The target is a bacterial YbhB/YbcL family Raf kinase inhibitor-like protein: MSLQLTSTSFEAGGEIPRRHTCEGEDLSPPLAWTGVPEGTESFALIVDDPDAPDPRAPRMTWVHWVLYDLPADVRELPEGVRTLPPGTREGKNDWRRTGYGGPCPPIGRHRYVHKLYALDAVLGDLGTPTKAELEAAMKGHVLARAELVGTYRKSAR

The starting design is an antibody Fv with heavy and light variable domains: VH: EVQLQQSGAELVKPGASVKLSCKASGYTFTSYNIHWVKQRPGQGLEWIGLIKTRRGVAYYNEKFKTRATLTVDKSSSTAYMQLSSLTSEDSAVYYCARHPPSPSGYAMDVWGTGTTVTVSS VL: QIVLTQSPALMAASPGEKVTITCSVSSSDKFGLFHWYQQKSETSPKPWIYGTSNLASGVPIRFSGSGSGTSYSLTISSLEAEDAATYYCQQVEGLKWTFGGGTKLEIK

The predicted pose of the binder on its target:
């Protein structure tokens, strides 16, 4: 069985509820995963938006959440998680801080790609790495990956 | 000095088993994983598997999974590979090599001198 | 199943020549890690280039590595006699460690 990432808040390709966005409480979505491969020692999670600023003319990928060294026995993160599983480390989103930042697309409907990676090692303290720095440290360690895509469009006002 | 000292040459009959040893010195044994690599005469390198020395959990190349067994003895800083149901195709030099699991990005940095296994009828 | 194909399998070159050895990977992933080893006759392999382009300790600066995706190379800018050896590439992705078939480099 392959690695699968799901949320109880939205279906793959579905709309992300307002409570997870800048128009609501900005709470991280509940995430759960199955199909964890043999040899997994940690997970990494990267959430990003490839459609910034405008999906008709995207110019950048905006990083919303960076986690690594999630413990190998963890299978979910609750909605609005504040106390991360022991050992979990954080990286820097594109607001230059740690933690989840929700969808807030300036134009159109954007995709928010939740990427989960099963790793064959615990990476250890990288400081507060960017997505690029975390991905460089992951080289050689990725056993499996899963994606969950949600979408969001801001209200017309 | 970091060393991986391997056991001496083995001459065995087809169908038998052999257990090779790889004794580590000069470093903290449980901080590195141990890999085993096969090289037939005049041929290339073939990865057999690795053992994560801290917990003694082994992972194998599918080709060897049913015949190879990797173990460790932490108290003697020694890794072992047992290979069963030997055929002439198993006549080779067998290397152990260590690999740091962190930081990522490094190769197998220290290799043993190899153990020659000869399978003859 | 990942296959690494080295080219050429055997080559000879004169001192001072530029030498390039290639390694093709049957499939690629941005998280694959790529290494080279040097092995001289009757000795154990030595790490030579790690992470595509980083020289292992003691490796002369005339060696370099490059590549991305499915294509990687090891280059010697000016061959010296001591460089005669067999060179092996290796890809690592998770718990899958795969060697290429080797390139035997001889001095003319």
């Amino acid at each position: 069985m392959s690695l699968q990432l799901t949320s109880t808040s939205f279906e793959a390709g579905g709309e992300i509820p307002r409570r997870h966005t800048c128009e609501g409480e900005d709470l991280s979505p509940p995430l759960a995963w199955t199909g964890v491969p043999e040899g997994t020692e940690s997970f990494a999670l990267i959430v990003d938006d490839p459609d910034a600023p405008d999906p008709r003319a995207p110019r950048m990928t905006w990083v919303h959440w960076v986690l690594y060294d999630l413990p190998a026995d963890v299978r979910e993160l609750p909605e609005g998680v504040r106390t991360l599983p022991p050992g979990t480390r954080e990286g820097k989103n594109d607001w230059r801080r740690t933690g989840y930042g929700g969808p807030c697309p300036p134009i159109g409907r954007h995709r928010y790609v939740h990427k989960l990676y099963a790793l064959d090692a615990v990476l250890g303290d990288l400081g507060t790495p960017t997505k690029a720095e975390l991905e460089a440290a992951m080289k050689g360690h990725v056993l499996a990956r899963a994606e969950l895509v949600g979408t969001y469009r801001k209200s017309a006002r | 000095e970091v060393q991986l000292q391997q056991s001496g040459a083995e001459l065995v009959k087809p169908g038998a088993s052999v257990k090779l040893s790889c004794k580590a010195s000069g470093y903290t044994f449980t901080s590195y994983n141990i890999h085993w690599v096969k090289q037939r005469p005049g041929q290339g390198l073939e990865w057999i598997g690795l053992i994560k020395t801290r917990r003694g959990v082994a992972y194998y190349n599918e080709k060897f999974k049913t015949r190879a067994t990797l173990t460790v003895d932490k108290s003697s800083s020694t890794a072992y590979m047992q290979l069963s149901s030997l055929t002439s195709e198993d006549s080779a030099v067998y290397y152990c090599a260590r690999h740091p699991p962190s930081p990522s990005g490094y190769a197998m940095d220290v290799w043993g001198t190899g153990t020659t296994v000869t399978v003859s009828s | 199943q990942i296959v690494l194909t080295q080219s050429p399998a055997l080559m000879a070159a004169s001192p001072g020549e530029k030498v390039t050895i290639t390694c093709s990977v049957s499939s690629s992933d941005k998280f694959g890690l790529f290494h080279w080893y040097q092995q001289k006759s009757e000795t154990s392999p030595k790490p030579w280039i790690y992470g595509t382009s980083n020289l292992a300790s003691g490796v002369p600066i005339r060696f370099s590595g490059s590549g991305s995706g499915t294509s990687y190379s090891l280059t010697i800018s000016s061959l010296e006699a001591e460089d005669a050896a067999t060179y092996y590439c290796q890809q690592v992705e998770g718990l899958k460690w795969t060697f290429g078939g080797g390139t035997k480099l001889e001095i003319k």

The site on the target comprised helix residues E135 and M138, strand residues E41, Y117, L143 and R145, and loop residues G39, D120 and K139 through V142. Numbering is sequential along each chain rather than by an antibody scheme, and antibody residues are always labelled heavy or light.

In the starting design, CDR-L1 lay against the target's helix and the loop after it, while CDR-L3 met the target at G140, D120 and L143. CDR-H2 reached the target around G39 and E41, and CDR-H3 touched it at A137 and H141. All structures and binding changes described here are computational predictions, not observations.

## Light F31W

The light F31W variant was built from the starting design, the first running best. It was predicted to bind about equally well and was not kept.

Light F31, in CDR-L1, rested against target Y117, E135, M138, V142 and R145, and formed a backbone-to-backbone hydrogen bond with target G140. Tryptophan preserved all of this except the R145 contact, and light K30 gained a hydrogen bond to the backbone of target K139. This largely hydrophobic patch appeared to accept a bigger aromatic ring without rewarding it.

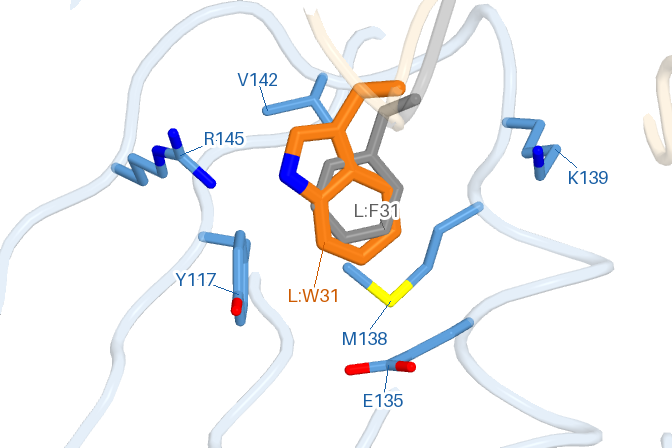
Light F31W near target Y117, E135, M138 and V142, with the old side chain in gray, the new one in orange and target residues in blue. In every panel, a dashed line is a polar contact in that particular model; the text counts only contacts that most of the models share.

## Light L33Y

Relative to the running best, light L33Y made the predicted interaction much weaker.

Light L33, also in CDR-L1, lay against target K139 and G140. With tyrosine, the antibody could not be placed reliably on the target, so there were no new contacts to interpret. Glycine lets a partner come very close to its backbone, and a long, rigid ring may not have fitted that space.

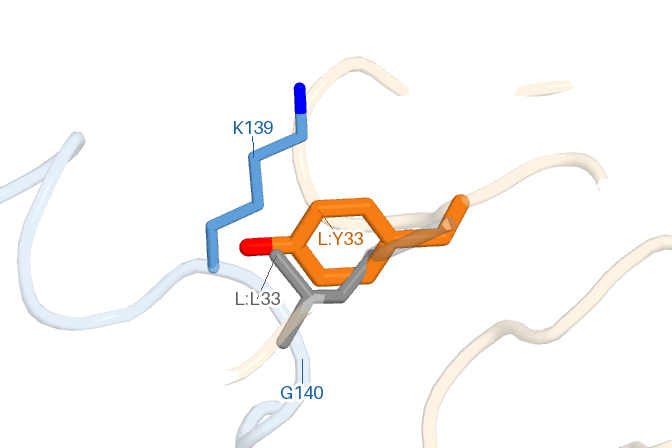
Light L33Y beside target K139 and G140.

## Heavy Y59R

For the heavy Y59R variant, predicted affinity fell relative to the running best.

In CDR-H2, heavy Y59 covered target E38 and G39. Arginine still touched G39 and hydrogen-bonded to its backbone, but it left E38, and light L95 lost its contact with target D120. No salt bridge formed despite the nearby glutamate. The new hydrogen bond probably did not repay the lost packing.

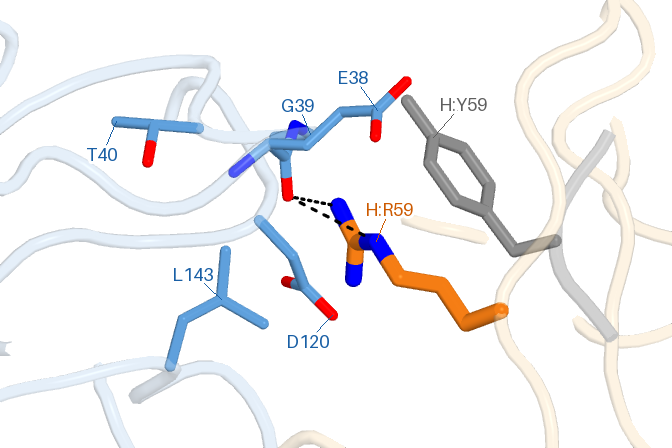
Heavy Y59R with target E38, G39 and D120.

## Light F31V

When light F31V was tried, binding dropped sharply in the model.

Valine made no lasting contact with the target, giving up both the ring's packing and the backbone hydrogen bond to target G140. The salt bridges from light D29 to target R145 and from light K30 to target E135 also disappeared. Valine was probably too short to reach the patch, and the wider losses suggested that the ring had held its neighbours in place.

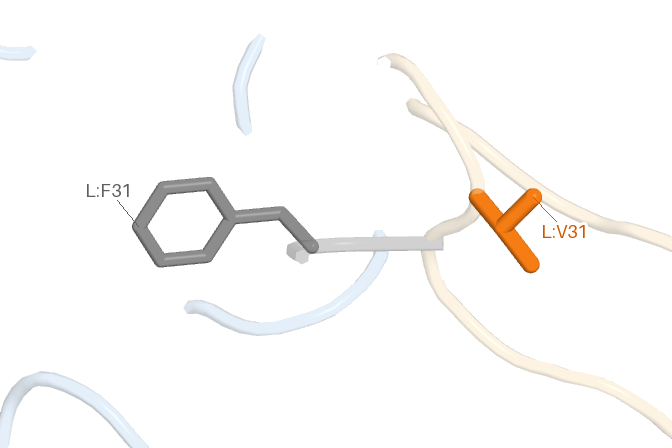
Light F31V, with the old binder overlaid on the new pose and no target residue close enough to draw.

## Light L33P

Built from the running best, the light L33P variant was predicted to be by far the weaker binder.

Leucine's contacts with target K139 and G140 gave way to a complex too uncertain to read. Proline has less reach, restricts the backbone and lacks an amide hydrogen, so it may have distorted CDR-L1 as well as removing packing.

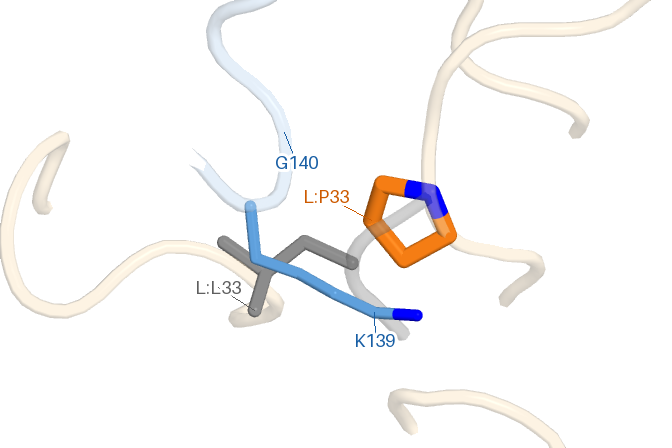
Light L33P next to target K139 and G140.

## Light F31L

Compared with the running best, light F31L greatly weakened the computed interaction.

Leucine kept the contacts with target Y117, E135 and V142 and the backbone bond to G140, but no longer reached M138 or R145. Light K30 also lost its salt bridge to target E135. Taken with tryptophan and valine, this suggested that the patch needed a broad aromatic face, and that hydrophobicity alone was insufficient.

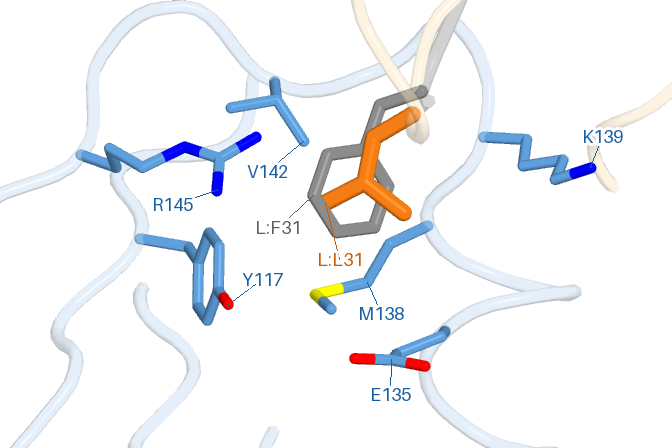
Light F31L among target Y117, E135, M138, V142 and R145.

## Heavy S104G

For the heavy S104G variant, predicted affinity stayed about level, and the running best was unchanged.

Heavy S104, in CDR-H3, hydrogen-bonded to the backbone of target A137 and leaned on target H141. Glycine held neither contact. They evidently added little, perhaps because water can satisfy a serine hydroxyl about as well as the target can.

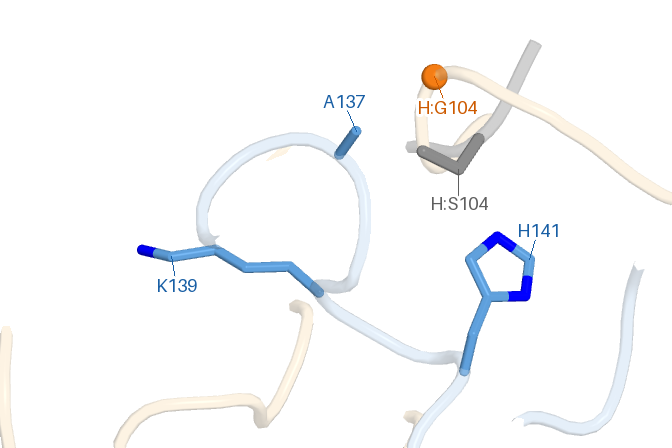
Heavy S104G near target A137 and H141.

## Heavy K52I

With heavy K52I, binding declined according to the model.

Heavy K52, in CDR-H2, lay against target E41, formed a salt bridge with it and hydrogen-bonded to the backbone of target D120. Isoleucine, which has no charge or side-chain donor, touched only target G39.

The surroundings rearranged: heavy R54 took over the bridge to E41, heavy V57 met target E38, and heavy Y59 exchanged its packing for a hydrogen bond to the E38 backbone. Light G94 lost its backbone bond to target G140. The substitute contacts apparently could not make up for the lysine.

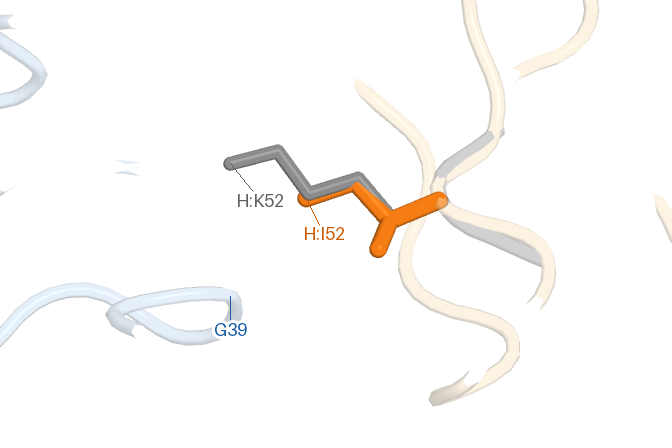
Heavy K52I near target G39, with the old binder overlaid on the new pose.

## Light E93F

The light E93F variant was made from the running best and was expected to bind far more weakly.

Light E93, in CDR-L3, only grazed target G140, V142 and R145. Phenylalanine instead contacted target A136 and A137, with the antibody in a different pose. The ring may have been too bulky for the original arrangement, and its new contacts came at the cost of that fit.

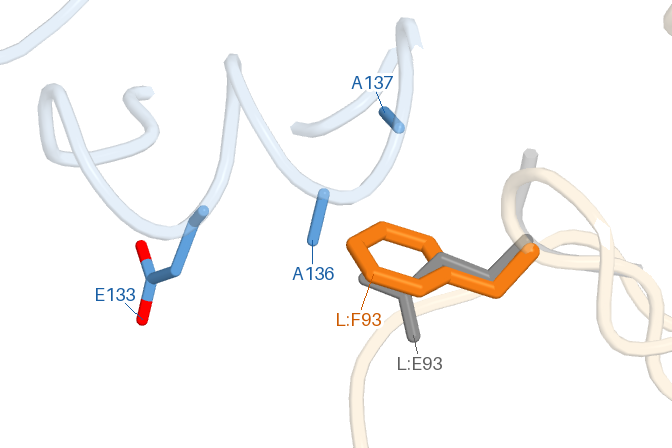
Light E93F near target E133, A136 and A137, with the old binder overlaid on the new pose.

## Light E93S

Relative to the running best, light E93S strengthened the predicted interaction, and this variant became the new running best.

Serine had no persistent target contact in place of glutamate's marginal ones. Light K30 gained a hydrogen bond to the backbone of target K139. Meanwhile, heavy S104 left target H141, and both the light D29 salt bridge and the light F31 contact with target R145 were lost.

These contacts alone did not explain the gain. Glutamate may have been costly to hold near the interface without a firm partner. A small polar residue would avoid that cost without adding the bulk of phenylalanine.

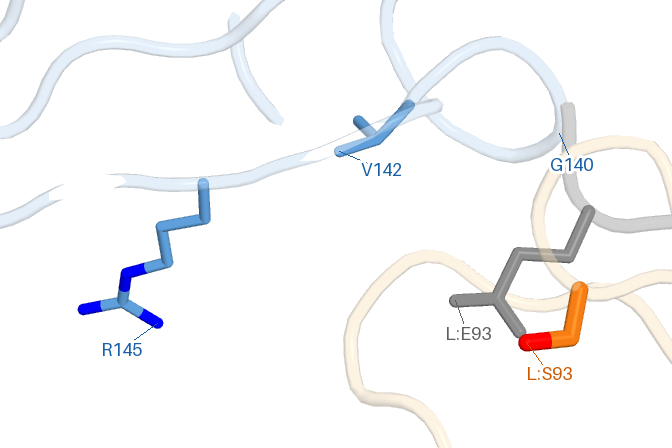
Light E93S with target G140, V142 and R145.

## Heavy K52R

For heavy K52R, added on top of light E93S, computed affinity fell.

Arginine kept the salt bridge to target E41 and lay against that residue, but its hydrogen bond went to the backbone of target G39 instead of D120. Since isoleucine had also lost the D120 bond, lysine's advantage may have lain in reaching E41 and D120 together. Conserving the charge was not enough.

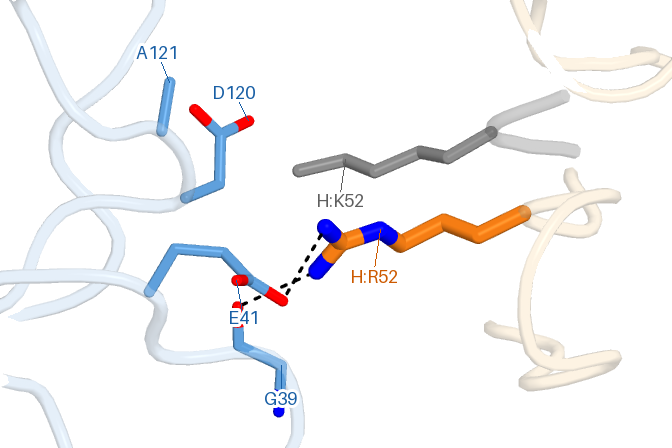
Heavy K52R with target G39, E41 and D120.

## Light L33S

On trying light L33S, modelled binding dropped below that of the running best.

Serine only brushed target G140, whereas leucine had fitted against both K139 and G140. Heavy S104 formed a hydrogen bond to the backbone of target A137, but this did not compensate. The penalty was milder than for tyrosine or proline, consistent with a small residue leaving a gap without disrupting the complex.

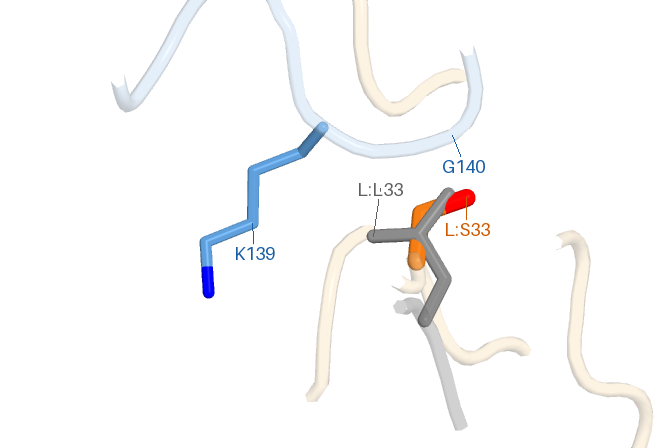
Light L33S beside target K139 and G140.

## Heavy G105K

The heavy G105K variant, built from the running best, was predicted to be neither stronger nor weaker and was set aside.

Neither glycine nor lysine at this CDR-H3 position engaged the target consistently. The added charge found no partner there and probably remained in solvent.

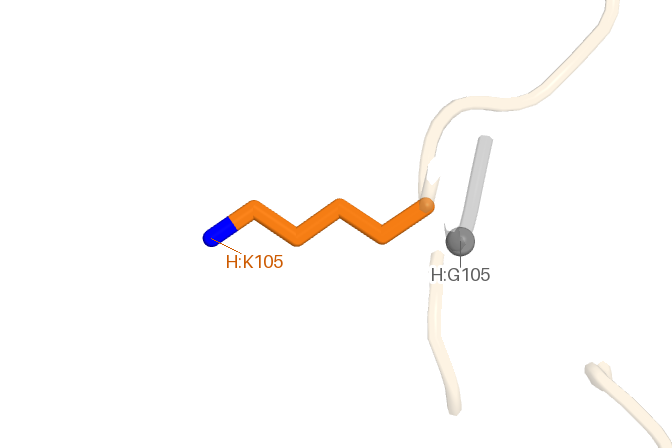
Heavy G105K, with no target residue near enough to be shown.

## Light L33H

Against the running best, light L33H made the predicted interaction far weaker.

As with tyrosine and proline, no trustworthy complex emerged to replace leucine's fit against target K139 and G140. Histidine is both rigid and polar. Together, the variants suggested that this position needed the size and shape of a branched aliphatic side chain.

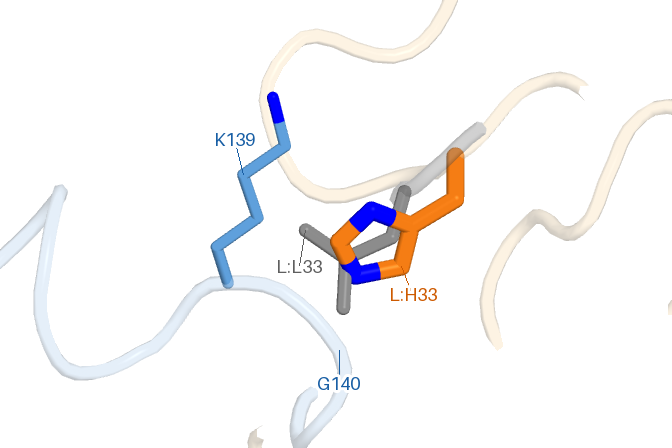
Light L33H next to target K139 and G140.

## Light G32A

For the light G32A variant, predicted affinity rose, and the mutation was carried forward with light E93S.

In CDR-L1, glycine and alanine both made only glancing contact with target K139, and light K30 lost its hydrogen bond to that residue's backbone. The contacts therefore did not account for the improvement. Alanine restricts the backbone more than glycine does, so it may have steadied the loop between light F31 and light L33.

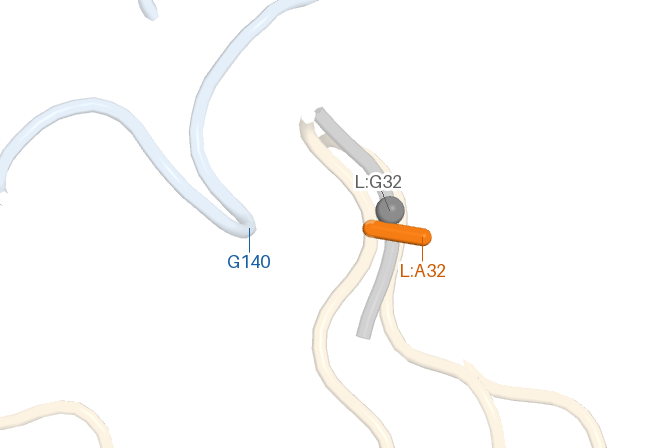
Light G32A near target G140.

## The final design

The best design overall carried light G32A + E93S and was predicted to bind more strongly than the start: VH: EVQLQQSGAELVKPGASVKLSCKASGYTFTSYNIHWVKQRPGQGLEWIGLIKTRRGVAYYNEKFKTRATLTVDKSSSTAYMQLSSLTSEDSAVYYCARHPPSPSGYAMDVWGTGTTVTVSS VL: QIVLTQSPALMAASPGEKVTITCSVSSSDKFALFHWYQQKSETSPKPWIYGTSNLASGVPIRFSGSGSGTSYSLTISSLEAEDAATYYCQQVSGLKWTFGGGTKLEIK

Its interface was modelled with confidence, and light F31 again touched target R145.

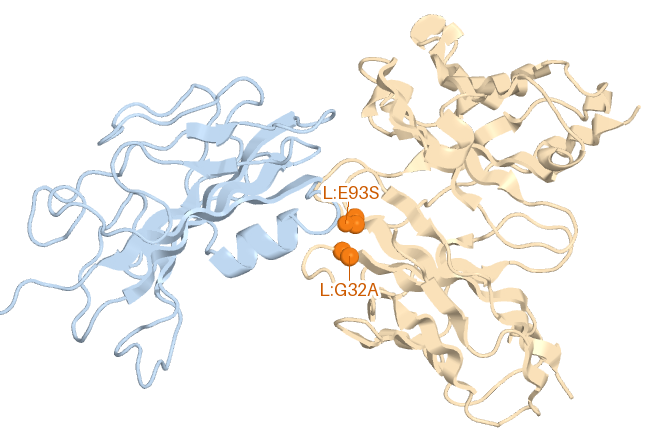
The whole final complex, with the target in pale blue, the antibody in pale orange and the side chains that differ from the start as orange spheres.

## What the predictions favor

The predictions favor an aromatic residue at light 31, either phenylalanine or tryptophan, against target Y117, E135, M138 and V142, with leucine at light 33 against target K139 and G140. On the heavy chain, they favor lysine at 52 to span target E41 and the D120 backbone, and tyrosine over arginine at 59 beside target G39. The final interface also included the light K30 salt bridge to target E135, the light G94 backbone bond to target G140, and light L95 against target D120 and L143, though these positions were never varied.

Beside these contacts, the predictions favor alanine at light 32 and a small, uncharged serine at light 93, while the changes tried at heavy 104 and 105 made little difference. They argue against smaller aliphatic residues at light 31, rings or serine at light 33, a bulky aromatic at light 93, and replacing heavy K52, even with another positive residue.